# Shaping a nanobody against a DUF3081 protein

The target is a DUF3081 domain-containing protein from Colwelliaceae. Its binding site joins a helical face to neighbouring strands and a loop.

Target sequence: MQNSFDLKTCLMAYNKIIDYGEKDGEVYRLNGFSAWSDFDGYHCFIQYRTVLLTLMFHGKYALDYELKDDLTQFEKHLVKFVSH

Starting nanobody: QVQLQESGGGLVQAGGSLTLSCAVSGLTFSDYDMGWFRQAPGKEREFVAAIIVIFRGSYYTDSVKGRFTISRDNAKNTVFLQMNSLKPEDTAVYYCAALDLYDRFGSLDPEDYNYWGQGTQVTVSS

The predicted pose of the binder on its target:
């Protein structure tokens, strides 16, 4: 089981969703991922199912998830998503 | 080899305008946050403006909001700082800097930036 979170993969995924995703209002969607930012652009969000990743200034982040298995699946899907 | 070269500085009267340019080479421009910083004599280098890639936004220190505009031209690998309504307090050496967004993103702290230009003097007379 992977015990560390790979922030670089998350940044690559965010950029891919914004660059290639379909815009629906203020939200970009691609391959089950959603990405958006707040009004002032100080927070960026990636969501996959029930897992929410918030990217913040100075390289900070926060994760919201219900179960650890949900986070594990989020990480696996992120790695696959950025590799293709 | 990474190079950042500022130009466009000079002497201008208060209320005037200048446009600074920063030519960037030796890096993949789209992978870098770009910032302008300034240093007045006897003071530490301070944040002025930045374009932060991951947040898709431009950010300014409070004292320049509404007067300065940062922009970039990806085709020319060039960053600009349009400075309007200049004040004597804006007198400083202005530096262009680049930060690899995959090393640390979204920073306005000069200590986090990887590459720096040599600076261009802006002098605003009263």
């Amino acid at each position: 089981m992977q015990n560390s979170f790979d922030l670089k993969t998350c940044l690559m995924a965010y950029n891919k969703i914004i660059d290639y995703g379909e815009k629906d209002g203020e939200v970009y969607r691609l391959n089950g991922f959603s990405a958006w930012s707040d009004f002032d652009g100080y927070h960026c969000f990636i969501q996959y199912r029930t897992v929410l990743l918030t990217l913040m200034f100075h390289g900070k982040y926060a994760l919201d998830y219900e179960l650890k298995d949900d986070l594990t699946q989020f990480e696996k899907h992120l790695v696959k998503f950025v590799s293709h | 080899q990474v190079q950042l070269q500022e130009s466009g500085g000079g002497l201008v009267q208060a209320g005037g305008s200048l446009t600074l340019s920063c030519a960037v080479s030796g890096l993949t421009f789209s992978d870098y946050d770009m910032g302008w910083f300034r240093q007045a004599p006897g003071k530490e280098r301070e944040f002025v403006a930045a374009i932060i890639v991951i947040f898709r936004g431009s950010y300014y220190t409070d004292s320049v909001k509404g007067r300065f505009t940062i922009s970039r031209d990806n085709a020319k690998n060039t960053v600009f700082l349009q400075m309007n309504s200049l004040k004597p307090e804006d007198t400083a050496v202005y530096y262009c800097a680049a930060l690899d967004l995959y090393d640390r993103f979204g920073s306005l702290d000069p200590e986090d930036y990887n590459y720096w230009g040599q600076g261009t003097q802006v002098t605003v007379s009263s």

Numbering runs sequentially along each chain, not by an antibody scheme. The nanobody's CDR2 and CDR3 loops meet target L11, N15 and D19 on the helix and target Y42 and F57 on the strands. All structures and binding effects here are computed predictions, not measurements. Each mutant is made from, and compared with, the best design so far: the incumbent.

## 1. L101M

If you try L101M in CDR3, what do you anticipate for binding? A predicted improvement. Leucine only grazes target L11, while the longer, more flexible methionine also brushes target N15. Such light contact hardly explains the gain, but M101 is carried forward.

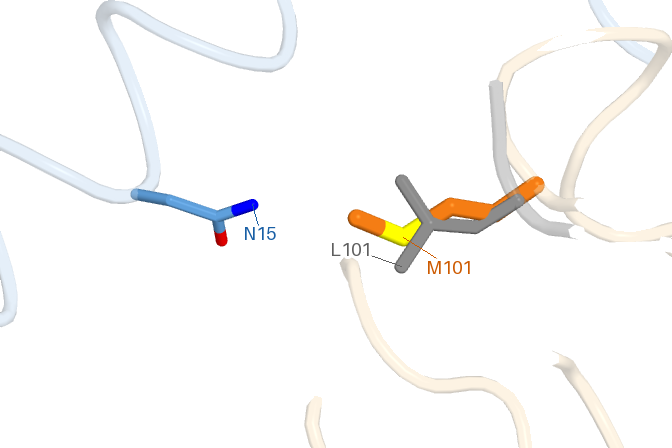
L101M beside target N15, with the old side chain gray, the new one orange and the target blue. Throughout, dashed lines are the polar contacts of just the one model drawn; a bond that most other predictions lack is treated as absent in the text.

## 2. F55V

Would F55V in CDR2 be a gain or a loss? Neither, by prediction. Phenylalanine lies against target Y42, H43, C44, L55, M56 and F57, whereas valine meets only target G41. New hydrogen bonds from binder Y59, Y102 and R104 may compensate. The incumbent stays.

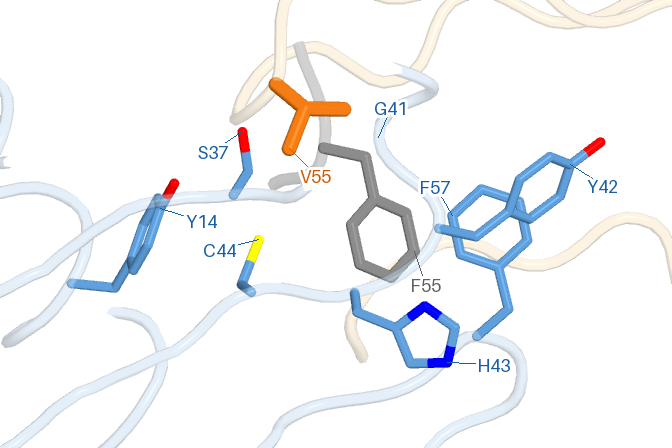
F55V among target G41, Y42, H43, C44 and F57.

## 3. D100N/M101L

Briefly: D100N/M101L and binding? The pair is predicted to impair it. CDR3 position 100 has no lasting target contact either way, and the restored leucine rests on target L11. Undoing the first mutation may be explanation enough, leaving the effect of D100N unknown.

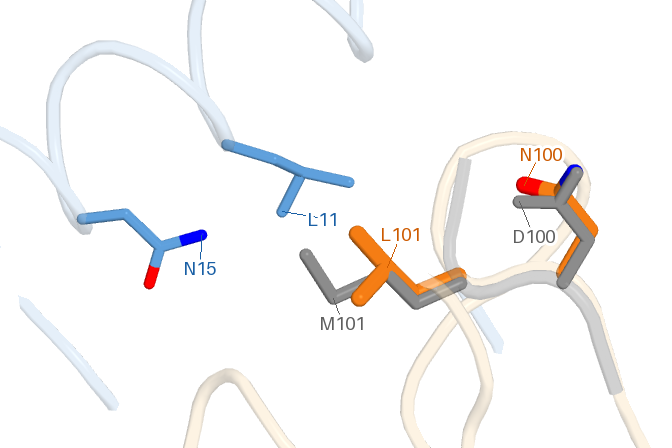
D100N/M101L with target L11 and N15.

## 4. F55L/R56T

Your verdict on F55L/R56T: tighter, looser or the same? Much looser, as modelled. Leucine keeps only target F57 of the ring's partners. Threonine, short and neutral, loses arginine's salt bridge to target D19, hydrogen bond to N15 and packing against I18. Either CDR2 mutation could contribute.

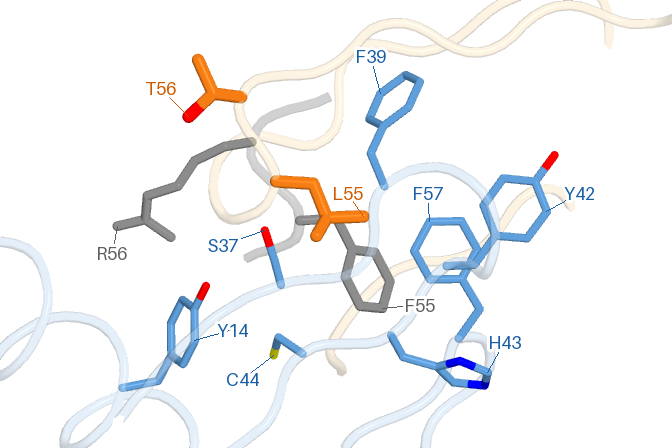
F55L/R56T with target Y14, Y42, C44 and F57.

## 5. I54N

What would you expect from I54N in CDR2? A decline in predicted binding. Isoleucine covers target L11 and Y14, and asparagine trades that for a hydrogen bond to target N15. One polar contact probably cannot repay the loss of hydrophobic burial on the helix.

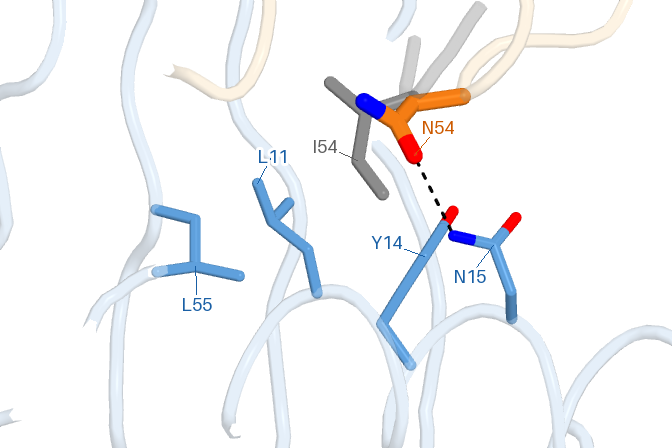
I54N beside target L11, Y14 and N15.

## 6. I52L/G106Y

Is I52L/G106Y a gain or a loss? A large predicted loss. In the incumbent, CDR2's I52 grazes target F57, and CDR3's G106 forms a backbone hydrogen bond with target H58. The mutant cannot be placed reliably on the target, so crowding by tyrosine is only a guess.

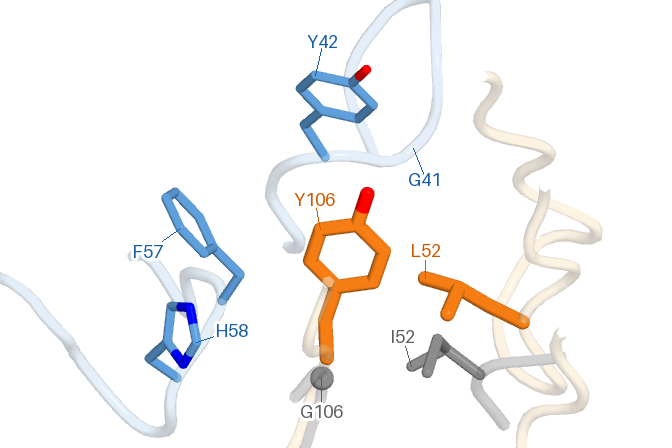
I52L/G106Y with target Y42, F57 and H58.

## 7. S107A

What does S107A do to predicted binding? Impairs it. This CDR3 serine lightly touches target H58, while alanine brushes target F57 instead. Binder F55 also loses target L55 and M56. Removing the hydroxyl may shift how the loops sit, though the local contacts explain little.

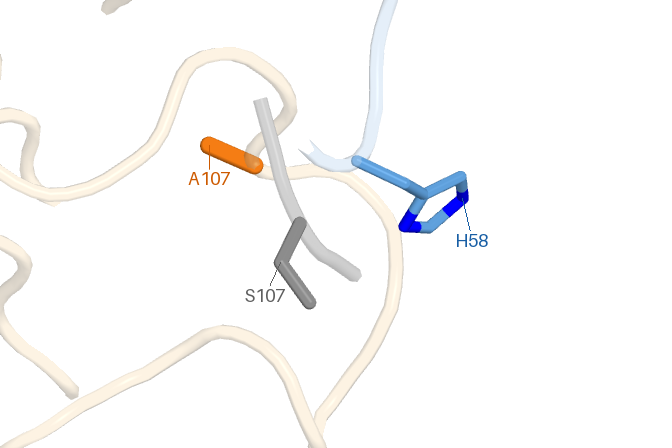
S107A beside target H58.

## 8. F55Q

Tighter, looser or the same with F55Q? Tighter, by prediction. Glutamine gives up the ring's broad packing but hydrogen-bonds to target S37 and the H43 backbone, while lying against target F39 and F57. Binder Y59 moves its hydrogen bond from the backbone of target G41 to that of F39. These strands apparently offer polar partners that an amide can use. Q55 joins M101 in the incumbent.

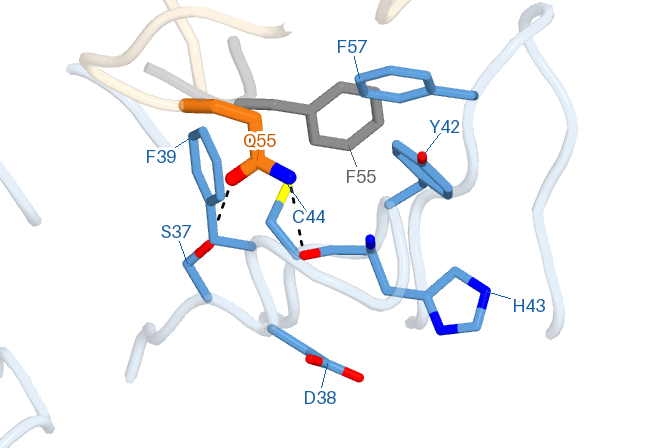
F55Q among target S37, F39, H43 and F57.

## 9. Q55L

If you now try Q55L, what should follow? A steep decline in modelled binding. Leucine is similar in size and still meets target F39 and F57, but its side chain cannot hydrogen-bond to target S37 or H43. This suggests that glutamine's amide matters more than its bulk.

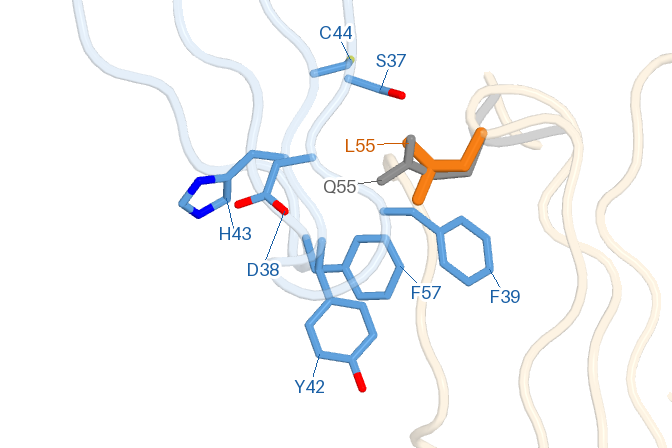
Q55L among target S37, F39, H43 and F57.

## 10. G57L

Would G57L in CDR2 bring a gain or a loss? A heavy computed loss. Glycine skims target F39, and leucine merely skims target G41. Meanwhile binder Q55 loses target S37, F39 and F57. The loop may need glycine's small size or backbone freedom to position Q55.

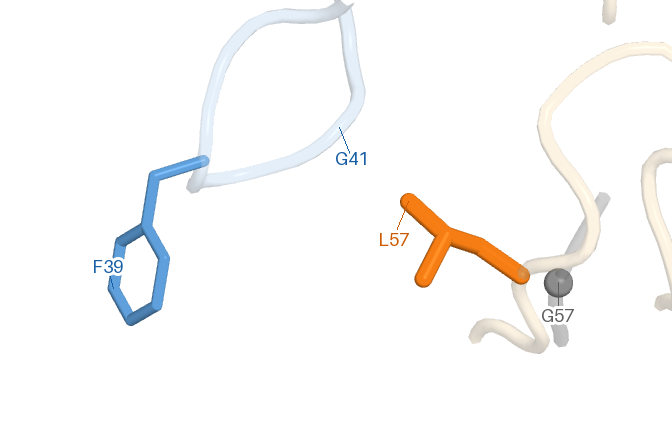
G57L near target F39 and G41.

## 11. Y102E

Briefly: Y102E in CDR3 and binding? It is predicted to impair it severely. Tyrosine spreads over target K8, L11 and M12 and hydrogen-bonds to N15. Glutamate keeps only target K8, with a salt bridge, and binder Q55 loses both hydrogen bonds. A charge pair seems a poor substitute for covering the helix.

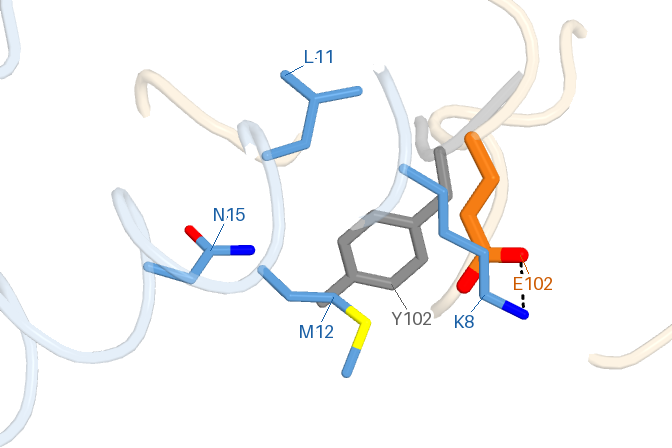
Y102E against target K8, L11, M12 and N15.

## 12. Y102F/R104N

What is your verdict on Y102F/R104N? Looser, as computed. Phenylalanine preserves the helix packing but lacks the hydroxyl that bonds to target N15. Asparagine still touches target H58, but bonds to the backbone of target G59 instead of H58. The cost cannot be divided between these CDR3 mutations.

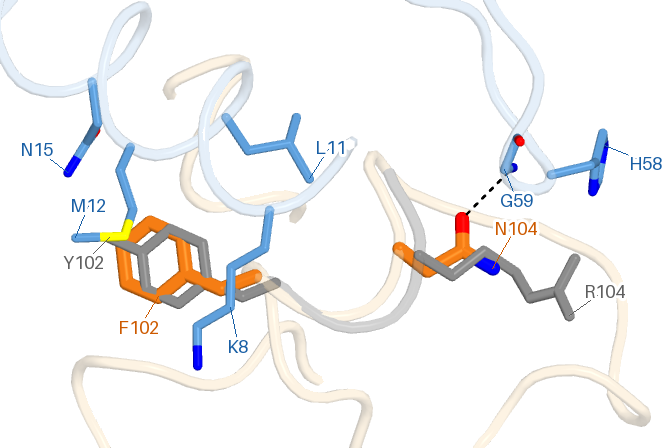
Y102F/R104N with target L11, N15, H58 and G59.

## 13. G106M

What do you anticipate from G106M? A sharp decline in predicted binding. Methionine keeps the backbone bond to target H58 and adds packing against target Y42 and F57. Yet binder I52 loses target F57, and binder Q55 loses target S37 and F39. Added bulk in CDR3 may displace CDR2.

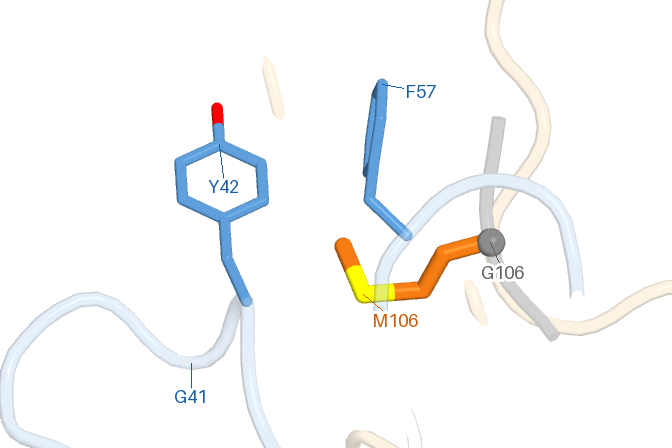
G106M beside target G41, Y42 and F57.

## 14. I54V/R56P

Gain or loss for I54V/R56P? A large loss, by prediction. Valine retains target L11 and Y14, but proline gives up all of arginine's helix contacts, and binder Q55 loses most of its own. Suspicion falls on proline, which also constrains the backbone, though neither mutation is tested alone.

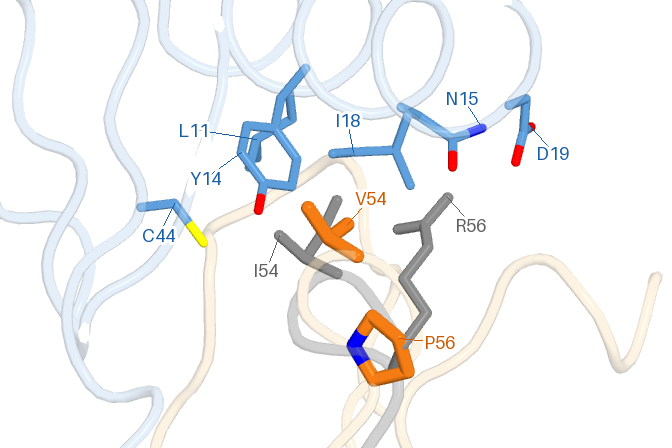
I54V/R56P along target L11, Y14, N15, I18 and D19.

## 15. S58F/Y59T

Quickly: S58F/Y59T in CDR2 and binding? It is expected to suffer greatly. Serine grazes target F39, while phenylalanine finds no steady partner. Threonine touches and hydrogen-bonds to target Y42 but lacks tyrosine's reach to target F39 and F57. Lost coverage, added bulk or both could be responsible.

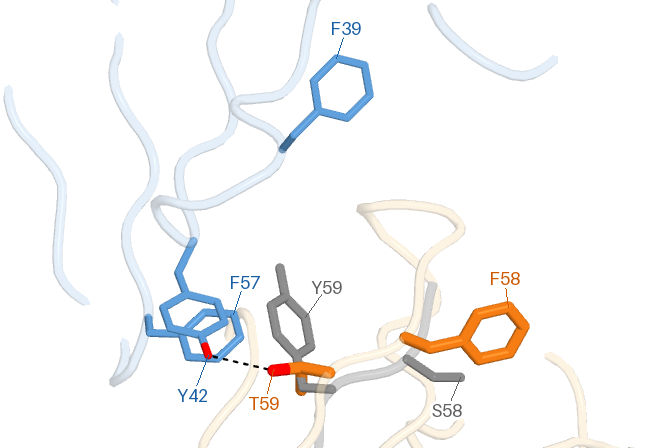
S58F/Y59T with target F39, Y42 and F57.

## 16. Q55L/L108N

Is Q55L/L108N tighter, looser or the same? Far looser, as modelled. Leucine lies against target Y42, C44 and F57 without glutamine's hydrogen bonds. In CDR3, asparagine abandons target F57 and only brushes target H58. Q55L is already very costly alone, so we learn little about L108N.

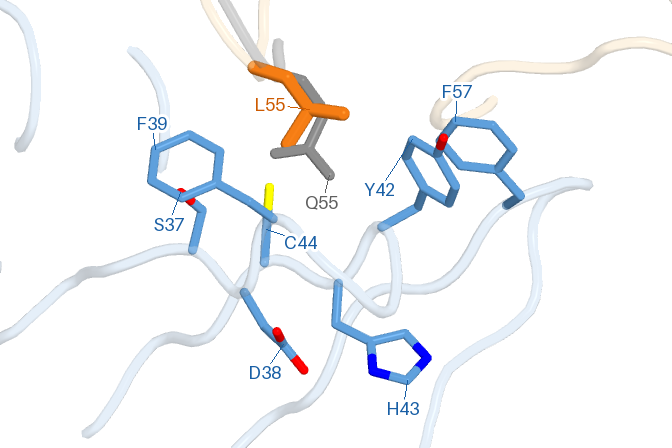
Q55L among target S37, Y42, H43, C44 and F57.

## 17. L108F/N114E

If you try L108F/N114E in CDR3, what do you expect? An improvement in predicted binding. Phenylalanine keeps leucine's contact with target F57 and adds target Y42. Binder position 114 has no lasting contact either way, and binder D112 loses a hydrogen bond to target H58. Aromatic packing is a plausible explanation, but the added charge could matter too. Both mutations enter the incumbent.

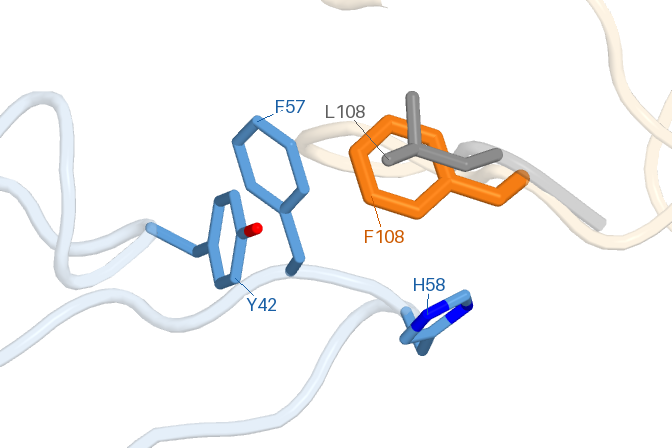
L108F beside target Y42, F57 and H58.

## 18. R104S

Would R104S in CDR3 be a gain or a loss? A predicted loss. Arginine rests against target H58 and hydrogen-bonds to its backbone, whereas serine bonds only to the backbone of target G59. The longer side chain seems better placed to hold this loop, and the incumbent keeps it.

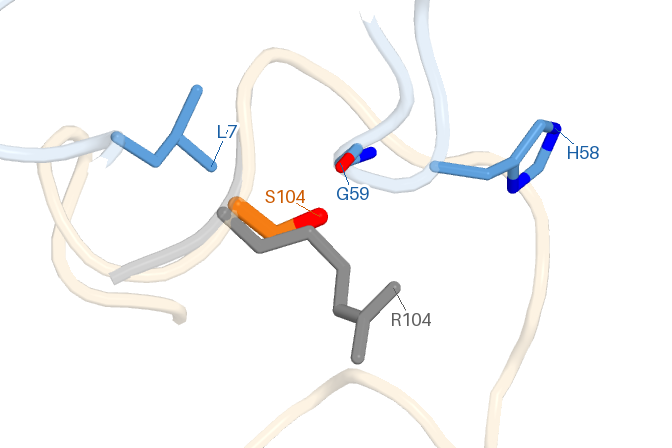
R104S near target L7, H58 and G59.

## What this target wants

The best design is mutant 17, carrying F55Q/L101M/L108F/N114E. It has a confidently modelled interface and is predicted to bind far better than the starting nanobody.

Final sequence: QVQLQESGGGLVQAGGSLTLSCAVSGLTFSDYDMGWFRQAPGKEREFVAAIIVIQRGSYYTDSVKGRFTISRDNAKNTVFLQMNSLKPEDTAVYYCAALDMYDRFGSFDPEDYEYWGQGTQVTVSS

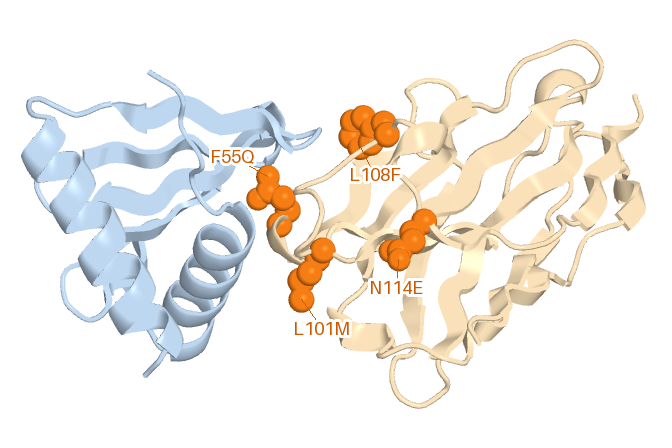
The final complex, with the target pale blue, the binder pale orange and the mutated side chains as orange spheres.

Along the helix, the predictions favor hydrophobic cover with polar anchors. Binder I54 covers target L11 and Y14, binder Y102 spans target K8, L11 and M12 and bonds to N15, and binder R56 pairs with target D19. Methionine is preferred to leucine at binder position 101, for unclear reasons.

On the strands, they favor glutamine at binder position 55, bonding to target S37 and H43, although phenylalanine touches more residues. The preferred design also sets its aromatic Y59 and F108 against target Y42 and F57, with F108 tested only alongside E114. Binder F105 bridges helix and strands, while binder R104, S107 and the backbone between them hydrogen-bond to target H58.

The predictions argue against bulk at binder glycines 57 and 106, leucine at 55, asparagine at 54, glutamate at 102, and trimming the side chains at 104 or 107. Every double mutant that replaces binder R56 or Y59 also fares poorly. A new contact is best judged by what the rest of the interface gives up to make it.